# Binder changes against S-adenosylmethionine decarboxylase proenzyme

The target is S-adenosylmethionine decarboxylase proenzyme from Eubacteriales; the binder is a nanobody.

Target sequence: MKYSGYHLVIDLFGCNFDQLENTEYIIEMLKKLARALDTKIVAKAFHKFHPQGFSGALIISESHITIHTWPEDAYIGIDIFTCSKCFDPRKIVAYLKENLIFKKVEIKEILRGKID

Starting binder sequence: EVQLVESGGGLVQAGGSLRLSCAASGFTFSDYDTYWYRQAPGKEREWVAAIFRSGITKYADSVKGRFTISRDNSKNTVYLQMNSLKPEDTAVYYCNVLELIGPLTFESYWGQGTQVTVSS

Structure prediction before any mutation:
Amino acid sequence: MKYSGYHLVIDLFGCNFDQLENTEYIIEMLKKLARALDTKIVAKAFHKFHPQGFSGALIISESHITIHTWPEDAYIGIDIFTCSKCFDPRKIVAYLKENLIFKKVEIKEILRGKID
Amino acid sequence: EVQLVESGGGLVQAGGSLRLSCAASGFTFSDYDTYWYRQAPGKEREWVAAIFRSGITKYADSVKGRFTISRDNSKNTVYLQMNSLKPEDTAVYYCNVLELIGPLTFESYWGQGTQVTVSS
């Protein structure tokens, strides 16, 4: 009510190198995440870097999901921005745990566009 | 200190069953979400099953209907009952918990694993 948007900034550390290099897997994981959040994918943009690393963005009906992988650092950065829902961070962590190997995950919740 | 020890692995013929156990020290399973993973030779470690604090369970599609995860709070132990085993179930099986270590910060703890070998 007081804010236009909710932004989750997610850092995953100690990730599996081979999993991060598998661009097709990461793309499908992102699509599944969007569906698990009960959102509709409206547009997609992906870019694979040489020799490794990947950036992805999904425009969803609620705003966006982005990802950037650093296989060489065993690190993934994900952000989820939504204008109409408050996602439960614990449910998102459970989904990430089912699909990615990592040692630690840190989440920051940022409230955007204060209105009053 | 969180410690997890898996046991119950072994050699079994296709179609057979095994029950894996994960014993914990340094925490109580009922306070955490607990996971089973497996890693086949030459493959990445993959998620198999979860039991949440609530008692709700989830399974990977590849094992659904054949595997059952459960928790016995009186023994502080989590189990994986594996039925109708197939050669492709051959792997090292790992127990894992995800611990909340700060505000919205979680750390993953692994056991050493137990070998399951399914022969045809």

Structures and binding changes alike are computed by a model that judges predicted interfaces; none is measured. Numbering is sequential along each chain.

## K to R at position 58, E to D at position 107

Q: Rank K to R at position 58 (CDR2) with E to D at position 107 (CDR3) against the starting design, the current lead: which binds the target more strongly?

A: The current lead is predicted to bind far more strongly, and it stays. Its K58 forms a salt bridge with target E98, and its E107 one with target K103. The variant yields no trustworthy pose, so its contacts can't be read. Both changes keep their charge, but D is shorter than E and may reach K103 less well. The pair can't show which change does the harm.

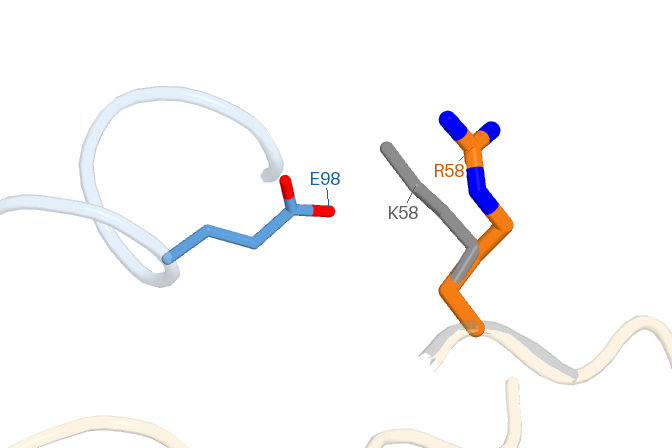
Binder K58R, old side chain gray and new one orange, laid onto the earlier design's pose beside target E98 in blue. Here and below, any dashes link polar atoms that lie close in one sampled model; the text goes by what most predictions agree on, which may be fewer bonds.

## L to Y at position 98, E to P at position 107

Q: Real talk, is L to Y at position 98 with E to P at position 107, both in CDR3, bad news for binding?

A: Yes, binding is predicted to suffer badly, and the current lead is kept. There, L98 packs against target K97 and E107 pairs with target K103. The model finds no reliable placement for the variant. P carries no charge to pair with K103, which may contribute, though the larger Y98 could matter too.

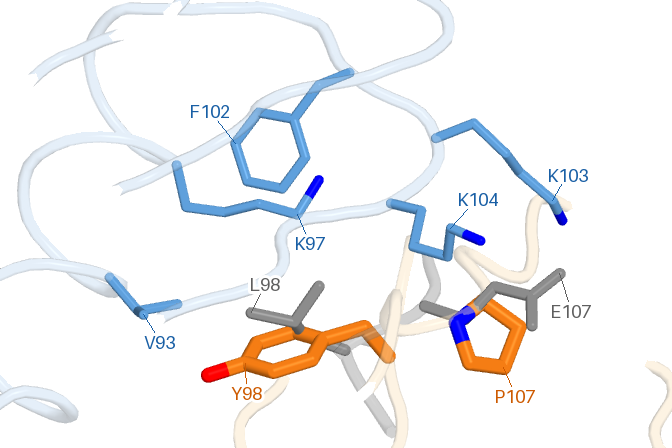
Binder L98Y and E107P laid onto the earlier design's pose, with target V93, K97, F102, K103 and K104.

## F to Y at position 52, T to V at position 105

Q: Kindly let me know what you would expect F to Y at position 52 (CDR2) with T to V at position 105 (CDR3) to do to the strength of binding, if anything.

A: Probably strengthen it, by the model's prediction, so both changes carry forward. Residue 52 packs on target A94 before and after, and residue 105 packs on target K104 and E106 before and after. The contacts therefore don't explain the gain, and neither change can claim it alone.

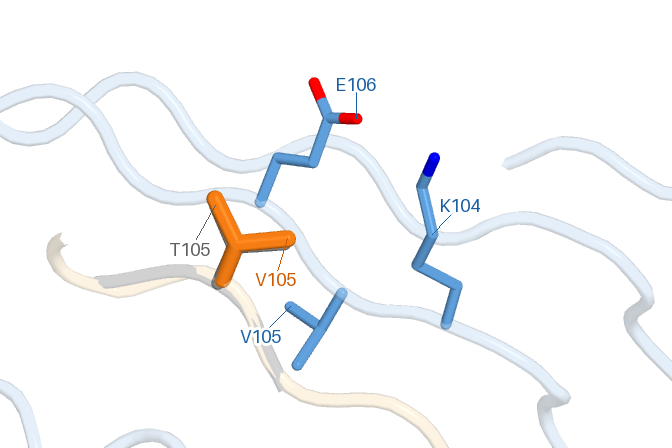
Binder T105V with target K104, V105 and E106.

## R to E at position 53, K to R at position 58

Q: Could you be kind and say whether, after R to E at position 53 with K to R at position 58, both in CDR2, the binder attaches to the target better than before?

A: No, about as before, by prediction; neither change is carried forward. R53 sits near target R90, a like charge, and E53 turns that into a salt bridge. R58 keeps K58's salt bridge with target E98. Framework R45 loses its packing on target I101, which may offset some of the benefit at R90.

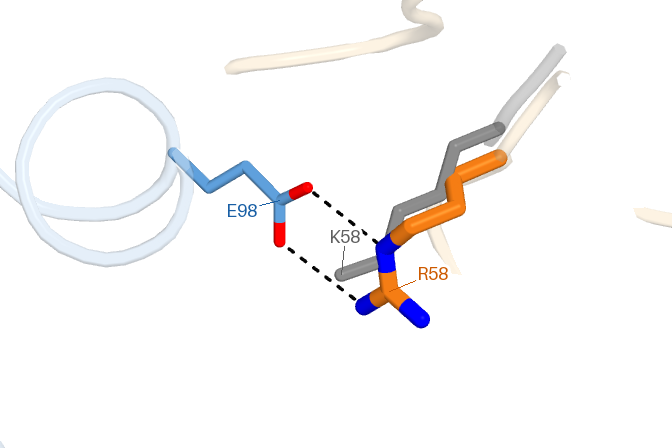
Binder K58R with target E98.

## K to R at position 58, P to R at position 103

Q: Rank K to R at position 58 (CDR2) with P to R at position 103 (CDR3) against the current lead: which binds the target more strongly?

A: Neither; they are predicted to be equivalent, and the current lead stays. R58 again keeps the salt bridge with target E98, as expected when one positive side chain replaces another. P103 only grazes target I107, whereas R103 forms a salt bridge with target E109. That new charge pair brings no visible overall benefit.

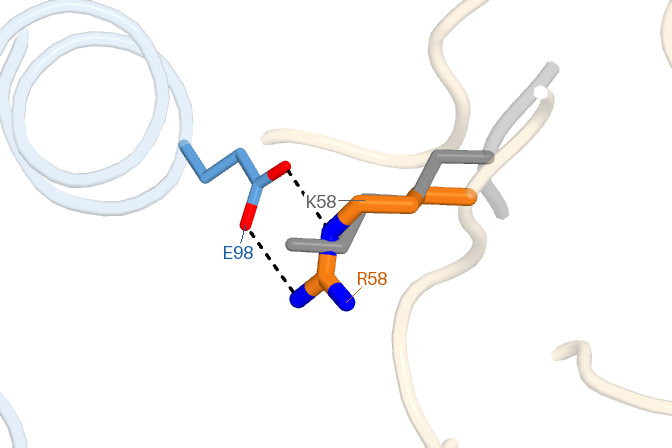
Binder K58R with target E98, in the variant that also carries P103R.

## Y to N at position 32, L to E at position 100

Q: Real talk, is Y to N at position 32 (CDR1) with L to E at position 100 (CDR3) bad news for binding?

A: No, good news: binding is predicted to rise, and both changes join the current lead. Residue 32 has no lasting target contact either way. L100 has none either, but E100 forms a salt bridge with target R90. Opposite charges meeting there plausibly help, though the pair was tested together. L104 also gains packing on R90, while Y37, L98 and V105 each lose a contact with a target lysine.

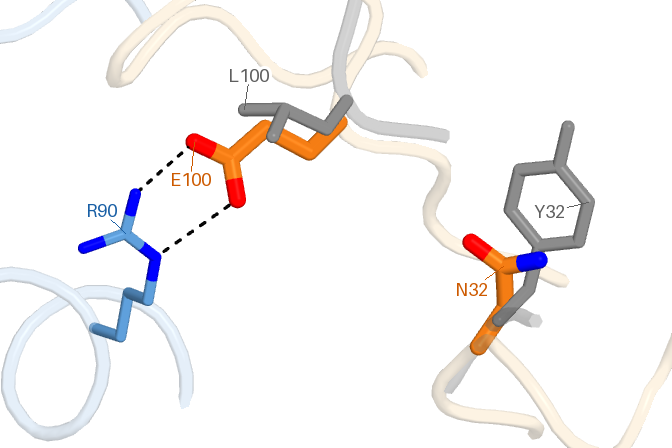
Binder L100E and Y32N with target R90.

## Y to F at position 52, N to R at position 96

Q: Kindly let me know what you would expect Y to F at position 52 (CDR2) with N to R at position 96 (CDR3) to do to the strength of binding, if anything.

A: Probably weaken it a great deal, the model predicts; the current lead stays. Y52 packs on target A94 and hydrogen-bonds to target E98, but F52 holds neither contact. R96 swaps a hydrogen bond to K97 for bonds to the target backbone at K97, L100 and F102. Framework Y37 loses its packing on K97 and I101. F lacks Y's hydroxyl, which may explain the lost bond to E98, but the two changes can't be separated.

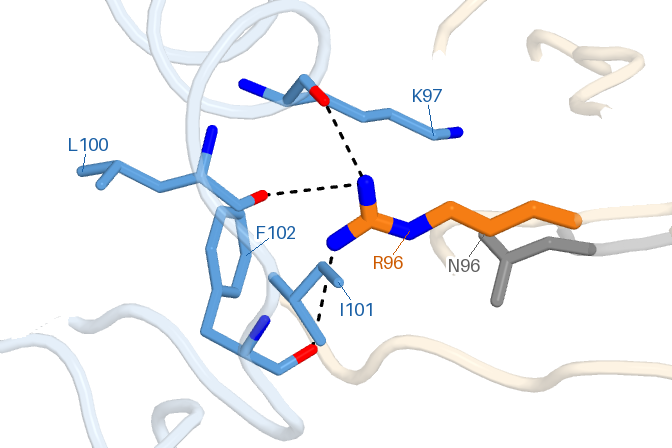
Binder N96R with target K97, L100, I101 and F102.

## Y to K at position 35, K to H at position 58

Q: Could you be kind and say whether, after Y to K at position 35 (CDR1) with K to H at position 58 (CDR2), the binder attaches to the target better than before?

A: No, it is predicted to attach far less well, so neither change is kept. K35 gains a salt bridge with target E98 but gives up Y35's packing on target K97. H58 loses K58's contacts with E98 altogether. Framework Y37 and W47 also lose packing. One charge pair may not repay the lost aromatic contacts, though the blame can't be divided.

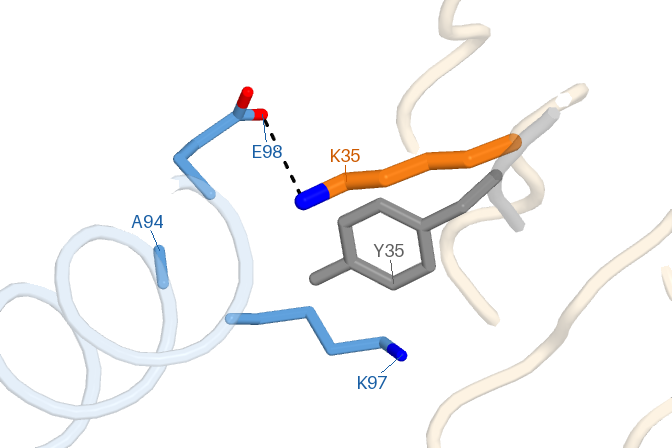
Binder Y35K with target A94, K97 and E98.

## Y to E at position 35, L to F at position 104

Q: Rank Y to E at position 35 (CDR1) with L to F at position 104 (CDR3) against the current lead: which binds the target more strongly?

A: The current lead, by a large predicted margin, and it remains. Y35 packs on target K97, while L104 packs on target P89, R90, I107 and E109. No dependable pose emerges for the variant. The bulkier F may fit poorly where L is so closely surrounded, but the change at 35 could be equally at fault.

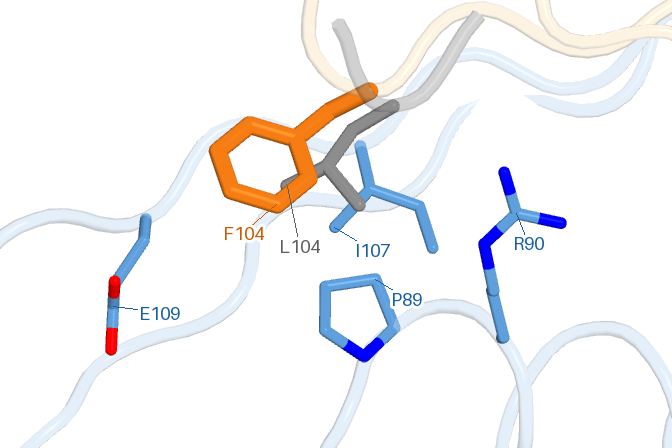
Binder L104F laid onto the earlier design's pose, with target P89, R90, I107 and E109.

## L to S at position 104, F to E at position 106

Q: Real talk, is L to S at position 104 with F to E at position 106, both in CDR3, bad news for binding?

A: Yes, binding is predicted to suffer heavily, and the current lead stays. L104 packs on P89, R90, I107 and E109 of the target; F106 packs on its R90, V93 and V105. The variant's pose is too uncertain to interpret. Two greasy side chains give way to polar ones, so lost hydrophobic packing is a reasonable suspect for the pair.

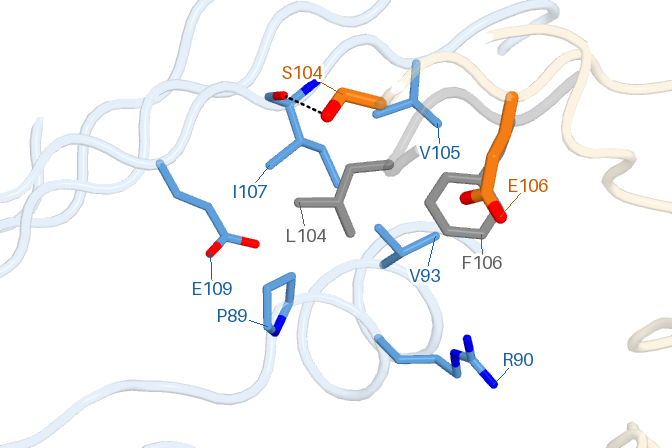
Binder L104S and F106E laid onto the earlier design's pose, with target P89, R90, V93, V105, I107 and E109.

## Y to N at position 52, E to P at position 107

Q: Kindly let me know what you would expect Y to N at position 52 (CDR2) with E to P at position 107 (CDR3) to do to the strength of binding, if anything.

A: Probably weaken it severely, by prediction; the current lead is unchanged. Y52 packs on target A94 and hydrogen-bonds to target E98, while E107 now packs on target K104. The model can't place the variant with confidence. N is smaller and lacks an aromatic ring, and P lacks E's charge, so either change may contribute.

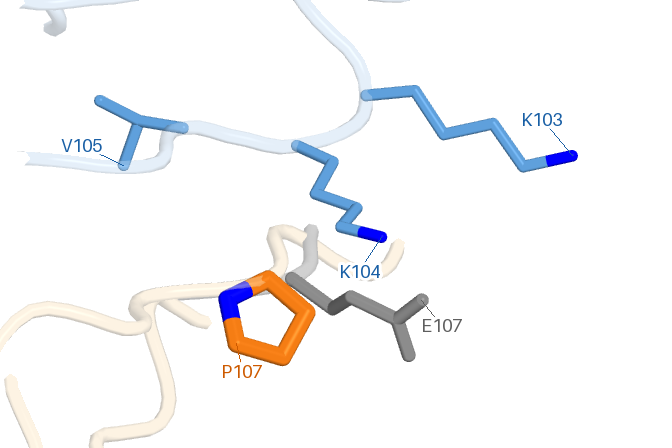
Binder E107P laid onto the earlier design's pose, with target K103, K104 and V105.

## F to V at position 106

Q: Could you be kind and say whether, after F to V at position 106 (CDR3), the binder attaches to the target better than before?

A: No, it is predicted to attach far less well, and F106 stays. It packs on target R90, V93 and V105 and shares a backbone-to-backbone hydrogen bond with V105. With V106, the predicted complex loses its clear arrangement. V is hydrophobic too, but smaller and not aromatic, so it probably can't fill the same role. This change stands alone, so the loss belongs to it.

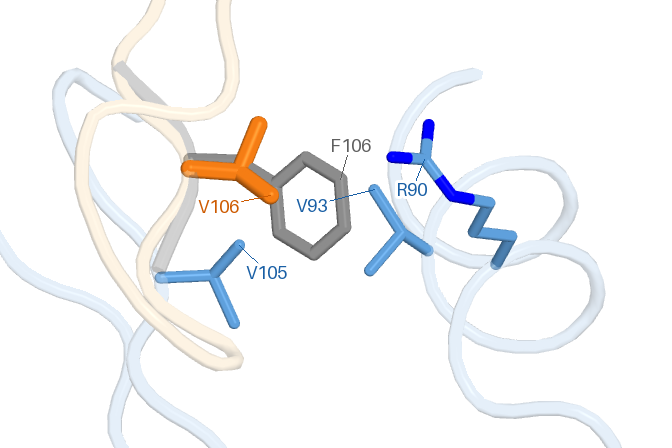
Binder F106V laid onto the earlier design's pose, with target R90, V93 and V105.

## L to I at position 104

Q: Rank L to I at position 104 (CDR3) against the current lead: which binds the target more strongly?

A: The current lead is predicted to bind more strongly, and L104 stays. I104 keeps its packing on target P89, I107 and E109 and its backbone pairing with I107, but loses packing on R90. I has the same size and greasiness as L but branches differently, so shape probably matters here.

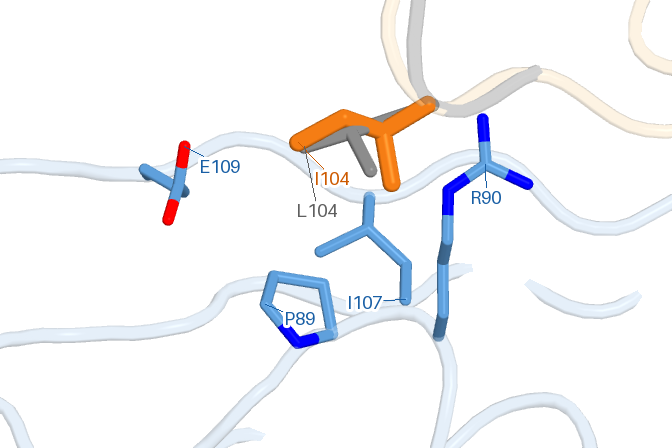
Binder L104I with target P89, R90, I107 and E109.

## S to I at position 108

Q: Real talk, is S to I at position 108 (CDR3) bad news for binding?

A: Yes, binding is predicted to drop sharply, so S108 stays. It hydrogen-bonds to target K97 and packs on target K103. I108 packs on K97, F102 and K103, and the backbone pairing with K103 survives, but the bond to K97 is gone. More packing doesn't help here, perhaps because I is bulkier and can't hydrogen-bond through its side chain.

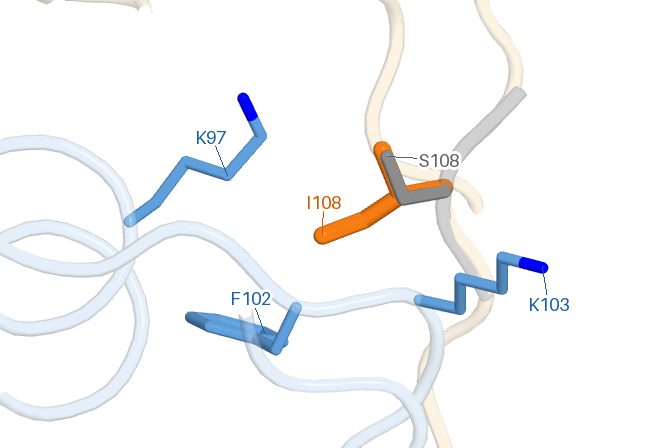
Binder S108I with target K97, F102 and K103.

## E to Q at position 100, V to Y at position 105

Q: Kindly let me know what you would expect E to Q at position 100 with V to Y at position 105, both in CDR3, to do to the strength of binding, if anything.

A: Probably weaken it greatly, the model predicts; neither change is kept. E100's salt bridge with target R90 becomes a plain hydrogen bond from Q100. Y105 packs on target K104 and E106, where V105 reaches only E106. L104 loses packing on R90, and framework W110 on I101. Losing the negative charge beside R90 may hurt, but Y105 could share the blame.

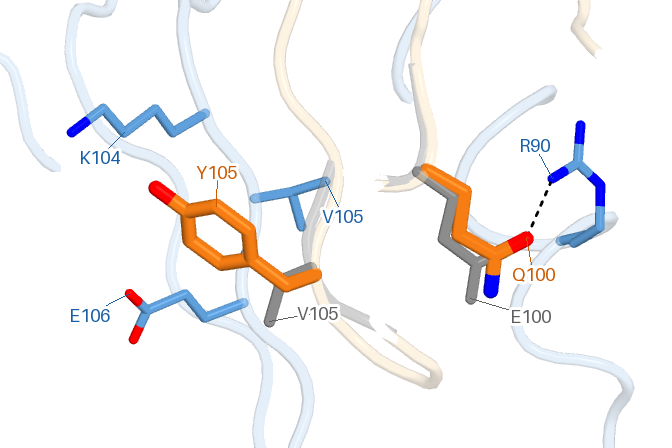
Binder V105Y and E100Q with target R90, K104, V105 and E106.

## K to N at position 58

Q: Could you be kind and say whether, after K to N at position 58 (CDR2), the binder attaches to the target better than before?

A: Yes, it is predicted to attach better, and N58 joins the current lead. K58's salt bridge with target E98 becomes a hydrogen bond. Y35 now packs on E98 as well, and L98 on K97. The smaller N may leave more room for these neighbors, making up for the lost charge pair.

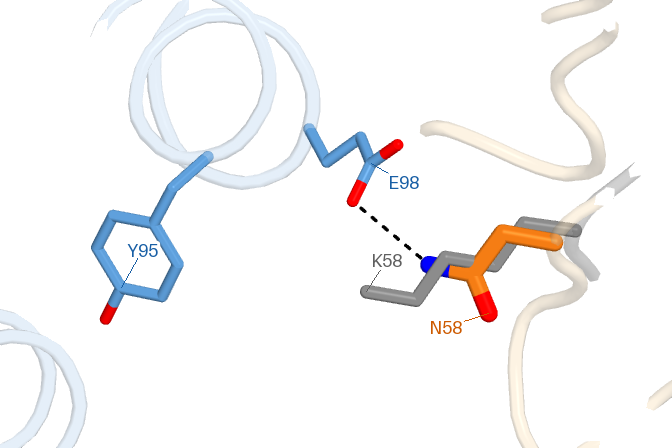
Binder K58N with target Y95 and E98.

## F to V at position 106, with N58 in place

Q: Rank F to V at position 106 (CDR3) against the current lead, which now carries N58: which binds the target more strongly?

A: The current lead is predicted to bind far more strongly, so F106 stays. Here it packs on target V93 and V105 and keeps its backbone pairing with V105. V106 again leaves the model without a convincing pose. As before, the smaller, non-aromatic side chain is the likely problem.

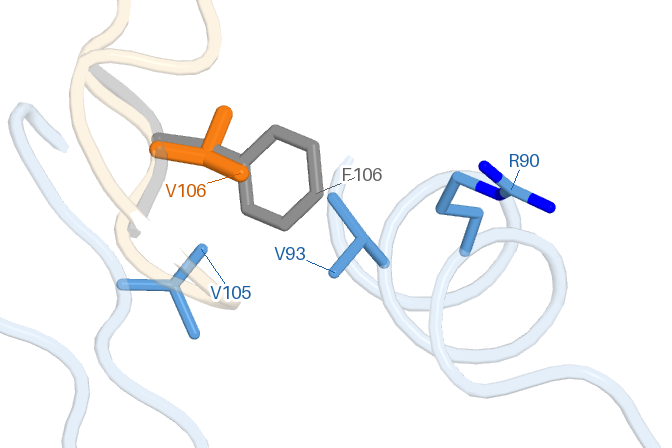
Binder F106V laid onto the earlier design's pose, with target R90, V93 and V105.

## Y to D at position 52, S to D at position 108

Q: Real talk, is Y to D at position 52 (CDR2) with S to D at position 108 (CDR3) bad news for binding?

A: Yes, binding is predicted to suffer greatly, and the current lead stays. D52 loses Y52's contacts with target A94 and E98; its negative charge is a poor match for E98. D108 gains a salt bridge with target K97 and keeps its contacts with K103, yet the pair still fails to improve matters. Y35, Y37 and W110 lose packing too.

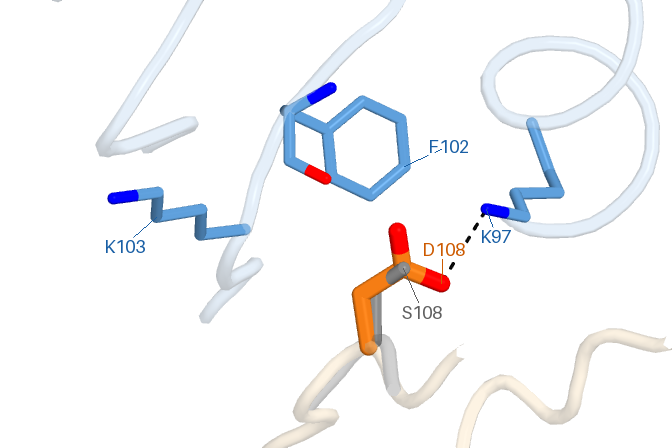
Binder S108D with target K97, F102 and K103.

## D to E at position 33, L to V at position 104

Q: Kindly let me know what you would expect D to E at position 33 (CDR1) with L to V at position 104 (CDR3) to do to the strength of binding, if anything.

A: Probably weaken it a great deal, by prediction; neither change is kept. D33 makes only a marginal contact with target A94, and E33 makes none that lasts. V104 still packs on target P89 and I107 but loses R90 and E109. The smaller V probably covers less of the target, though D33E may add to the loss.

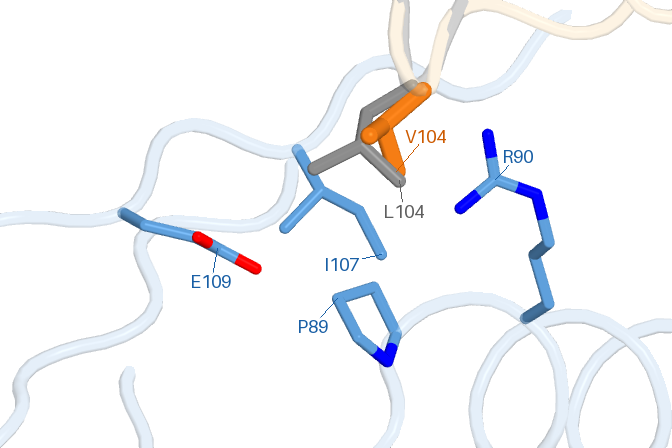
Binder L104V with target P89, R90, I107 and E109.

## The leading design

Q: Which design leads after the last step?

A: The one carrying Y32N, F52Y, K58N, L100E and T105V. It is predicted to bind far more strongly than the starting design.

Final binder sequence: EVQLVESGGGLVQAGGSLRLSCAASGFTFSDNDTYWYRQAPGKEREWVAAIYRSGITNYADSVKGRFTISRDNSKNTVYLQMNSLKPEDTAVYYCNVLEEIGPLVFESYWGQGTQVTVSS

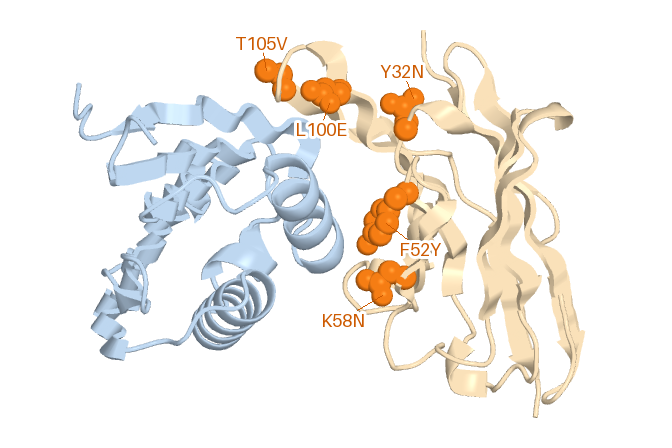
The whole final complex, target pale blue and binder pale orange, with side chains that differ from the start as orange spheres.

## What this target wants from a binder

Q: Which positions carry the interface, and what does each need?

A: The predictions favor a greasy CDR3 core. F106 is the clearest case: V fails there twice on its own. L104 comes next, since I alone is worse, and F, S and V all fail in pairs. At 108, small, polar S is favored over I; D fails only alongside another change.

Around that core, the predictions favor side chains matched to the target's charges. E100 facing R90 looks useful, though it arrived with Y32N. N58 facing E98 is favored on its own, while R58 looks no better than K58. Y at 35 and 52 looks worth keeping, as every replacement tried from the current lead loses, always in a pair. V105 and E107 also seem sensible to keep, with the same doubt.

Q: What is best avoided?

A: The predictions disfavor shrinking F106, reshaping L104 or placing a bulky greasy side chain at 108. They also warn against counting salt bridges: new ones at 35, 53, 103 and 108 came with no predicted gain, and giving one up at 58 came with an improvement.